Client: The target is a DUF4878 domain-containing protein from Bdellovibrionota: MKLNLLVIMFLSLSFGCTKKMGPEESLREFVRLSINGKMDKSTLLDSTTGNLKNELDALDEDQMSKYLKVEGASRDSFRVNLNNCQPTICFLTYTLKYEQSSNGAKSFDVELKKMAELRLVEEKWLLADITDIKTYYQAEQPIEP

The starting minibinder is: EEELEADSDRAVEAVERFAKEQPPEVIEFLERLLRKYESSPHDSEEVRNFIRYLRAAIRMLKIFQ

Structure prediction before any mutation:
């Protein structure tokens, strides 16, 4: 009898402890899929809402294909710099850094700084908008003459 | 342009460094920049991106005000 009660309590805790992705985890997963080329149209539209979803819905097949063709970069990193959250809306400023090679003769670091608006919709944090803040380039080696 | 890059740097710094302690002052600054660029005849991807950022930052700060 006591073992059955413990099992019931454990199962209840498991149901109540189902991990939901927070806004930062949701953004990180979205960015990860985008960078590694694993984002498909269905996932993209299901992961977005608001202005961003409207913009993506307006793309024709060629435009959507180009949007999804973001080439994965080597040695990427993702960092949230600023987190401004209310219970149902978050604004995350984030940095994405990756290394890019040109013809194998040089490499340079690319740093993108962006702000994402996320909204809680049906218990999922969806991207409502992404705005570009800055792109920084830093050459790792000079080009030989 | 050099002016756009400088204004962008100032806007980002204002949001990151001052917005939590001085939200009304940062909002006023961003709104002045927004009016400046919305009235500009320049139509470039960089200007459009900056206007979009300014609107998003102002929206964010007003929500948290």
């Amino acid at each position: 009898m006591k073992l059955n009660l413990l099992v019931i309590m454990f199962l209840s805790l498991s149901f109540g402890c189902t991990k939901k992705m927070g806004p930062e985890e949701s953004l990180r997963e979205f960015v990860r899929l985008s960078i590694n080329g694993k984002m498909d149209k269905s996932t993209l539209l299901d992961s977005t809402t608001g202005n961003l979803k409207n913009e993506l819905d307006a793309l024709d097949e060629d435009q959507m294909s180009k949007y999804l063709k973001v080439e994965g970069a080597s040695r990427d990193s993702f960092r949230v710099n600023l987190n401004n959250c209310q219970p149902t809306i978050c604004f995350l400023t984030y940095t994405l850094k990756y290394e890019q090679s040109s013809n194998g003769a040089k490499s340079f670091d690319v740093e993108l700084k962006k702000m994402a608006e996320l909204r809680l919709v049906e218990e999922k944090w969806l991207l409502a908008d992404i705005t570009d803040i800055k792109t920084y380039y830093q050459a790792e080696q000079p080009i030989e003459p | 342009e050099e002016e756009l890059e400088a204004d962008s740097d100032r806007a980002v710094e204002a949001v990151e460094r001052f917005a939590k302690e001085q939200p009304p002052e940062v909002i006023e600054f961003l709104e002045r920049l927004l009016r400046k660029y919305e009235s500009s005849p320049h139509d470039s991807e960089e200007v459009r991106n900056f206007i979009r950022y300014l609107r998003a930052a102002i929206r964010m700060l007003k929500i948290f005000q």

Consultant: All structures and binding changes here are computed predictions, unconfirmed by measurement.

Client: Does changing the binder's arginine 59 to glutamate and phenylalanine 64 to tryptophan leave binding unchanged?

Consultant: No, predicted binding goes down. In helix 3, Arg59 loses its salt bridge to target Glu117 and its packing against Phe91, leaving like charges that probably repel. Trp64 hydrogen-bonds to target Asn84 but gives up Cys85, Gln86 and Phe91. Either substitution could be responsible.

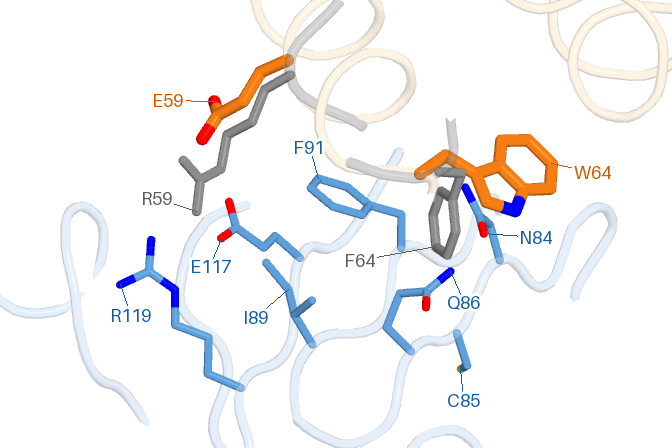
Arginine 59 to glutamate and phenylalanine 64 to tryptophan near target Asn84, Phe91 and Glu117, with old side chains gray, new ones orange and target residues blue. The close-ups each come from a single predicted structure, whose polar contacts are dashed; a bond that most other predictions lack is treated as absent in the text.

Client: What's the outcome of alanine 56 to methionine with arginine 59 to histidine?

Consultant: A large predicted reduction. Ala56 only grazes target Phe91, Met115 and Thr131, while Arg59 pairs with target Glu117. The variant cannot be placed reliably, so its contacts are unknown.

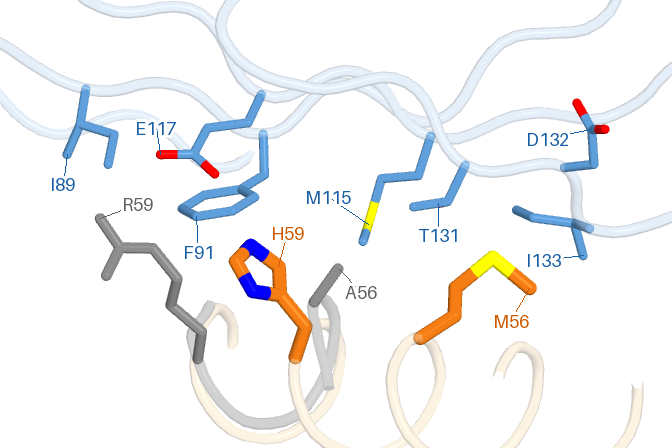
Alanine 56 to methionine and arginine 59 to histidine, overlaid on the parent pose near target Met115 and Glu117.

Client: Your verdict on glutamate 16 to leucine with isoleucine 63 to leucine: help, hindrance or neither?

Consultant: A predicted hindrance. In helix 1, position 16 trades a salt bridge with target Lys113 for a faint touch on Leu82. Leu63 keeps target Phe91 and adds a backbone hydrogen bond with Gln86, apparently without compensating.

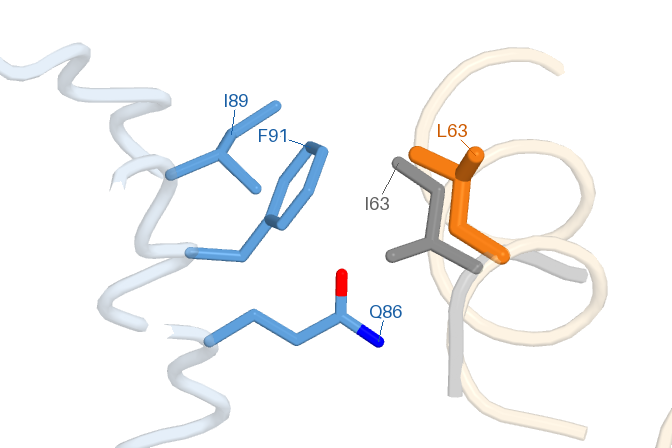
Isoleucine 63 to leucine beside target Gln86, Ile89 and Phe91.

Client: Does asparagine 49 to leucine leave binding unchanged?

Consultant: No, predicted binding falls sharply, and no dependable complex emerges. Asn49, in helix 3, only brushes target Asp132. Leucine may suit that polar neighbor poorly, but so light a contact hardly explains the drop.

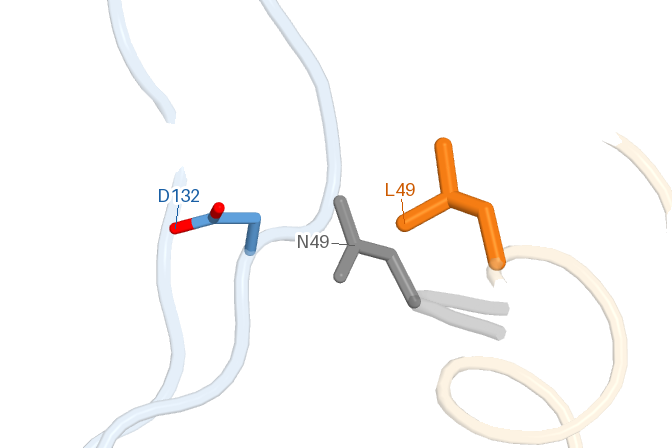
Asparagine 49 to leucine, overlaid on the parent pose beside target Asp132.

Client: What comes of glutamate 16 to glutamine?

Consultant: No meaningful shift in predicted binding. The salt bridge to target Lys113 gives way to packing against Leu82, so this charge seems dispensable.

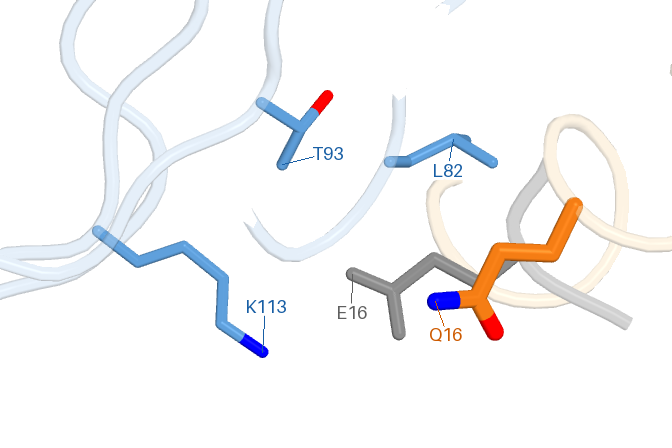
Glutamate 16 to glutamine near target Leu82 and Lys113.

Client: Is isoleucine 63 to leucine with phenylalanine 64 to asparagine a help, a hindrance or neither?

Consultant: Neither, really, by prediction. Leu63 reaches target Ile89 as well as Phe91. Asn64 replaces broad aromatic packing with a hydrogen bond to target Gln86, and binder Met60 gains target Leu82. The starting design remains the parent sequence.

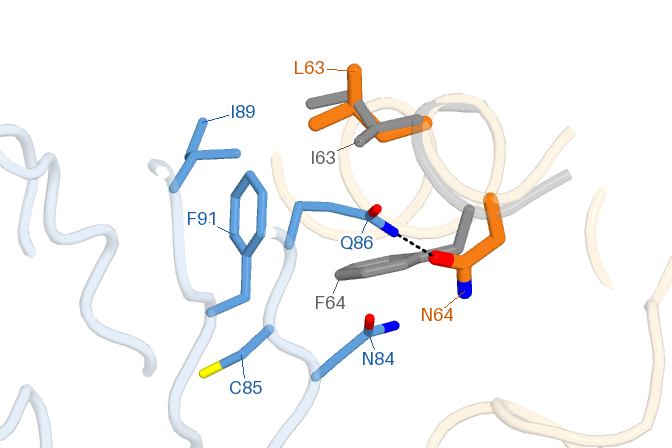
Isoleucine 63 to leucine and phenylalanine 64 to asparagine near target Gln86, Ile89 and Phe91.

Client: Does tyrosine 53 to leucine with phenylalanine 64 to alanine leave binding unchanged?

Consultant: No, modelled binding goes down. In helix 3, Leu53 keeps target Ile133 but exchanges Met115 for Thr131. Ala64 scarcely reaches target Asn84 and Gln86. Losing either ring could cost packing.

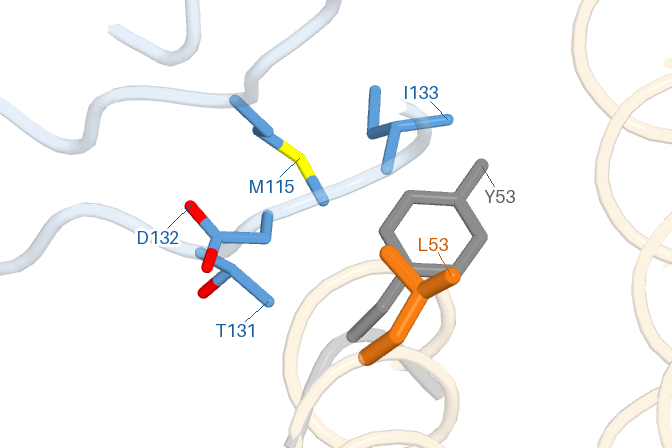
Tyrosine 53 to leucine near target Met115, Thr131 and Ile133.

Client: What's the outcome of arginine 52 to tyrosine?

Consultant: A large predicted reduction, with no trustworthy placement. From helix 3, Arg52 forms salt bridges with target Glu55 and Asp129 and rests against Thr131. A bulky neutral ring probably fits this acidic patch poorly.

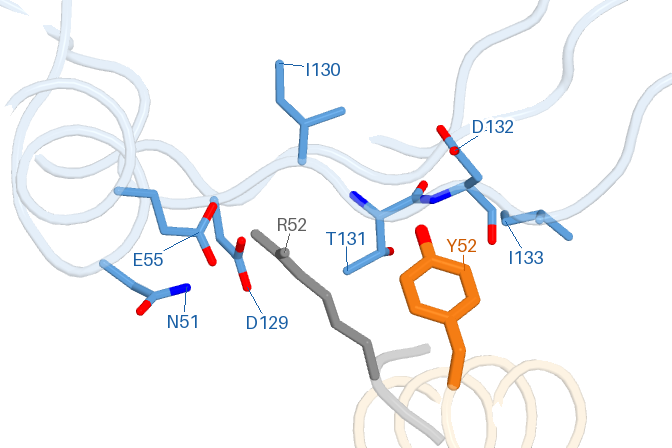
Arginine 52 to tyrosine, overlaid on the parent pose near target Glu55 and Asp129.

Client: Your verdict on valine 12 to tyrosine with arginine 52 to asparagine?

Consultant: A predicted hindrance. In helix 1, position 12 switches from target Ile133 to Thr93 and Lys113. The short Asn52 loses the salt bridges and only skims target Thr131, which binder Ala56 now leans on. The trial cannot separate these effects.

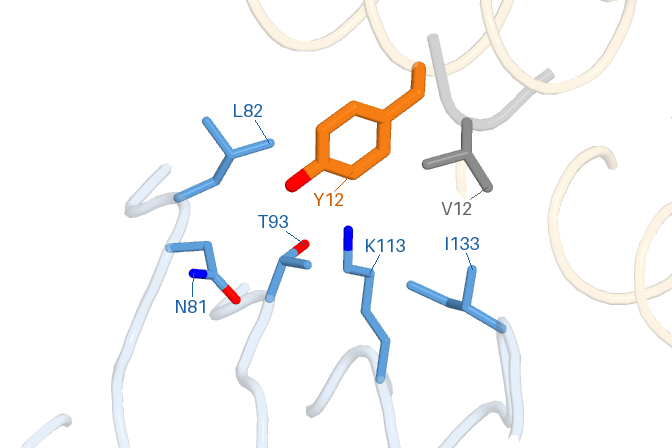
Valine 12 to tyrosine near target Thr93, Lys113 and Ile133.

Client: Does serine 8 to aspartate with methionine 60 to asparagine leave binding unchanged?

Consultant: No, computed binding drops steeply, leaving the arrangement uncertain. Ser8 in helix 1 lightly touches target Ile133 and Lys134, whereas Met60 in helix 3 nestles against target Asn84, Phe91 and Met115. Asparagine may be too short and polar there, though Asp8 could contribute.

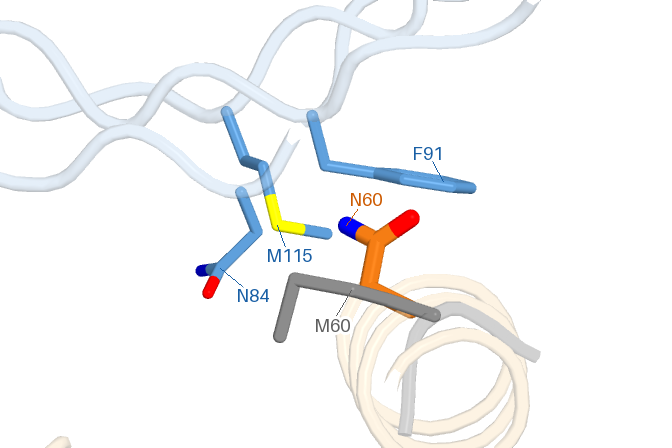
Methionine 60 to asparagine, overlaid on the parent pose near target Asn84, Phe91 and Met115.

Client: What comes of alanine 56 to methionine with phenylalanine 64 to asparagine?

Consultant: A predicted improvement, and this becomes the parent sequence. Where alanine hardly reaches, Met56 lies against target Met115, Asp129, Ile130 and Thr131, plausibly filling spare room. Asn64 trades ring packing for hydrogen bonds to target Asn84 and Gln86. Binder Asn49, Met60 and Ile63 also gain contacts. Both substitutions appear in earlier pairs without benefit, so their partners seem to matter.

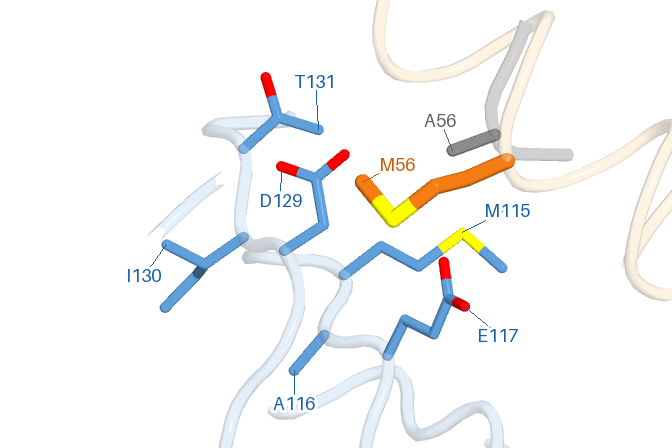
Alanine 56 to methionine near target Met115, Asp129, Ile130 and Thr131.

Client: Is valine 15 to alanine with methionine 60 to histidine a help, a hindrance or neither?

Consultant: A major predicted hindrance. Position 15 in helix 1 loses its faint touch on target Leu82. His60 keeps target Asn84 and Phe91 but loses Leu82 and Met115, and binder Met56 loses target Ile130. Thinner hydrophobic packing is a likely cause.

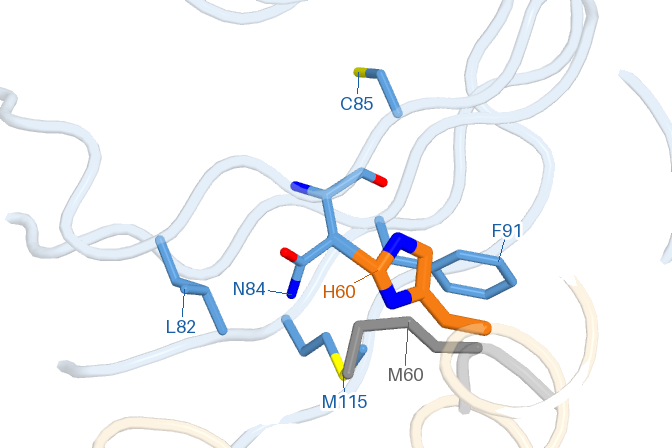
Methionine 60 to histidine near target Leu82, Phe91 and Met115.

Client: Does alanine 57 to tyrosine with methionine 60 to phenylalanine leave binding unchanged?

Consultant: No, expected binding falls greatly, with no reliable fit. Ala57 in helix 3 just reaches target Met115, which binder Met60 also contacts. Adding rings at both positions may crowd that spot.

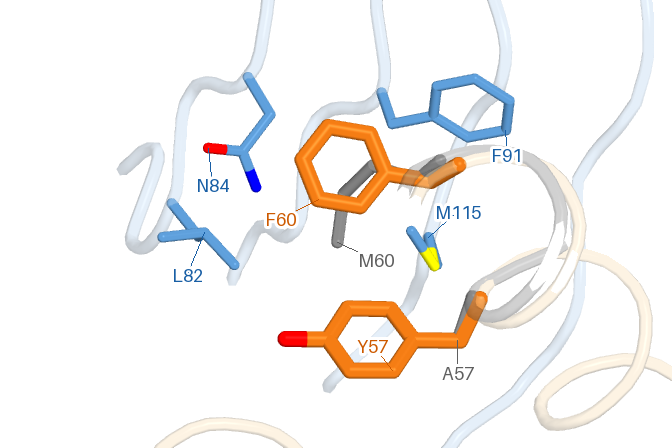
Alanine 57 to tyrosine and methionine 60 to phenylalanine, overlaid on the parent pose near target Phe91 and Met115.

Client: What's the outcome of valine 26 to leucine?

Consultant: A predicted improvement, so Leu26 joins the parent sequence. Neither side chain at this helix 2 position contacts the target consistently, so contacts don't explain it. Leucine favors helices more than valine does and might steady the fold.

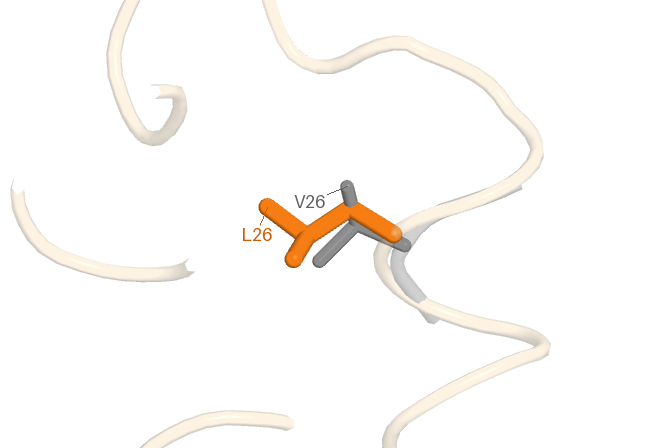
Valine 26 to leucine, with no target residue near enough to draw.

Client: Your verdict on alanine 57 to arginine with methionine 60 to phenylalanine?

Consultant: A large predicted hindrance. Arg57 hydrogen-bonds to target Thr93 and meets Met115 more fully than alanine, but Phe60 loses target Leu82 and Met115. New contacts need not repay lost ones.

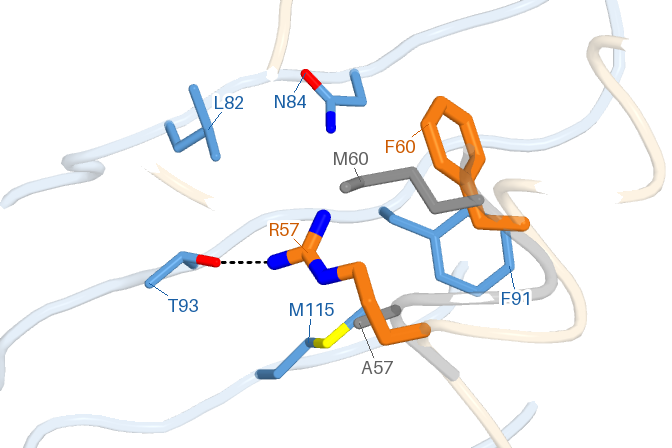
Alanine 57 to arginine and methionine 60 to phenylalanine near target Leu82, Thr93 and Met115.

Client: Does methionine 60 to phenylalanine with asparagine 64 to glutamine leave binding unchanged?

Consultant: No, predicted binding goes far down. Phe60 retains target Asn84, Phe91 and Met115, adding a backbone hydrogen bond with Asn84, but loses Leu82. The longer Gln64 holds target Asn84 but loses the hydrogen bond to Gln86. Either loss may matter.

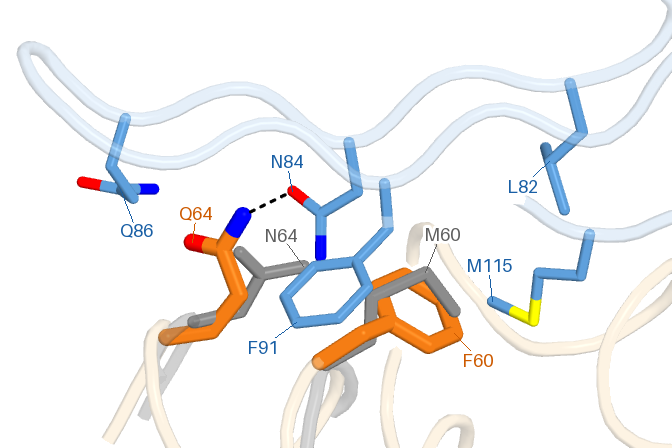
Methionine 60 to phenylalanine and asparagine 64 to glutamine near target Leu82, Asn84 and Gln86.

Client: What comes of phenylalanine 50 to methionine with arginine 52 to histidine?

Consultant: A predicted improvement, and both enter the parent sequence. In helix 3, Met50 grazes target Ile133 and Lys134, where phenylalanine has no lasting contact. His52 replaces the salt bridges with hydrogen bonds and packing at target Asp129 and Thr131. Its compact, polar ring may fit where tyrosine is too bulky and asparagine too short, though neither substitution is tested alone.

Elsewhere, target Lys134 gains a hydrogen bond with binder Ser8 and loses a salt bridge with binder Glu5. Binder Asn49 exchanges a backbone hydrogen bond with target Thr131 for packing against Asp132.

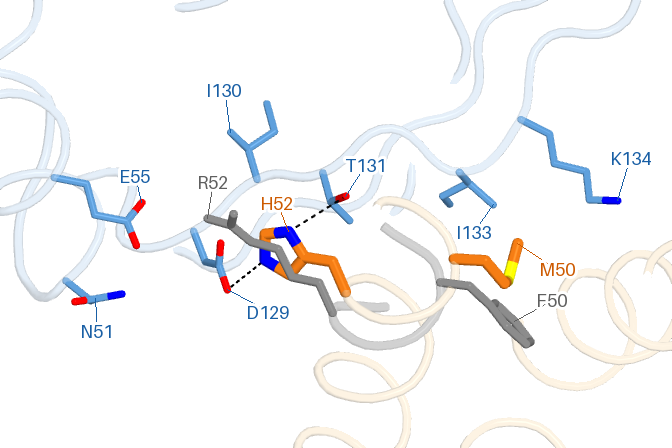
Phenylalanine 50 to methionine and arginine 52 to histidine near target Asp129, Thr131 and Ile133.

Client: Which design is best overall?

Consultant: The one carrying Leu26, Met50, His52, Met56 and Asn64, predicted to bind far better than the start, with a confidently modelled interface: EEELEADSDRAVEAVERFAKEQPPELIEFLERLLRKYESSPHDSEEVRNMIHYLRMAIRMLKINQ

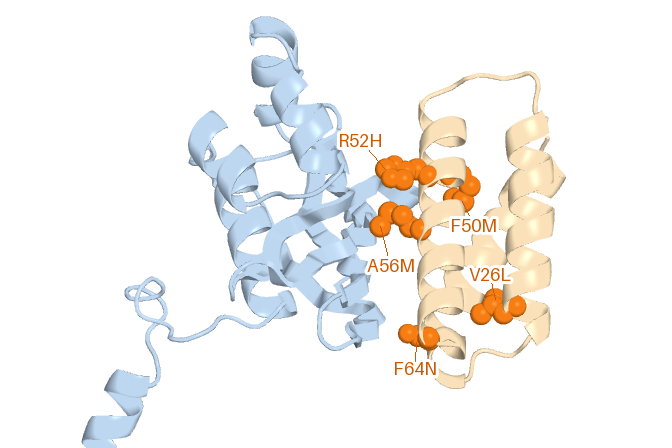
The final complex, with the target pale blue, the binder pale orange and side chains that differ from the start as orange spheres.

Client: What does this target want from a binder?

Consultant: The predictions favor helix 3 lying across the target's strands with a hydrophobic center. Binder Tyr53, Met56, Met60 and Ile63 together cover target Leu82, Phe91, Met115 and Ile133. Flexible methionine looks especially suitable at 60, since every replacement fares far worse, though always alongside another substitution.

Around that center, they favor polar partners: binder His52 for target Asp129 and Thr131, Arg59 for target Glu117 and Asp129, and Asn64 for target Asn84 and Gln86. From helix 1, Val12 covers target Ile133, while Ser8 and Asp9 engage target Lys134. Binder position 16 accepts glutamate or glutamine, and leucine is preferred at 26, away from the interface.

In the binder, the predictions argue against leucine at 49 and tyrosine at 52. Less certainly, because the substitutions come paired, they discourage losing Arg59, enlarging Ala57, or putting rings or short polar side chains at 60.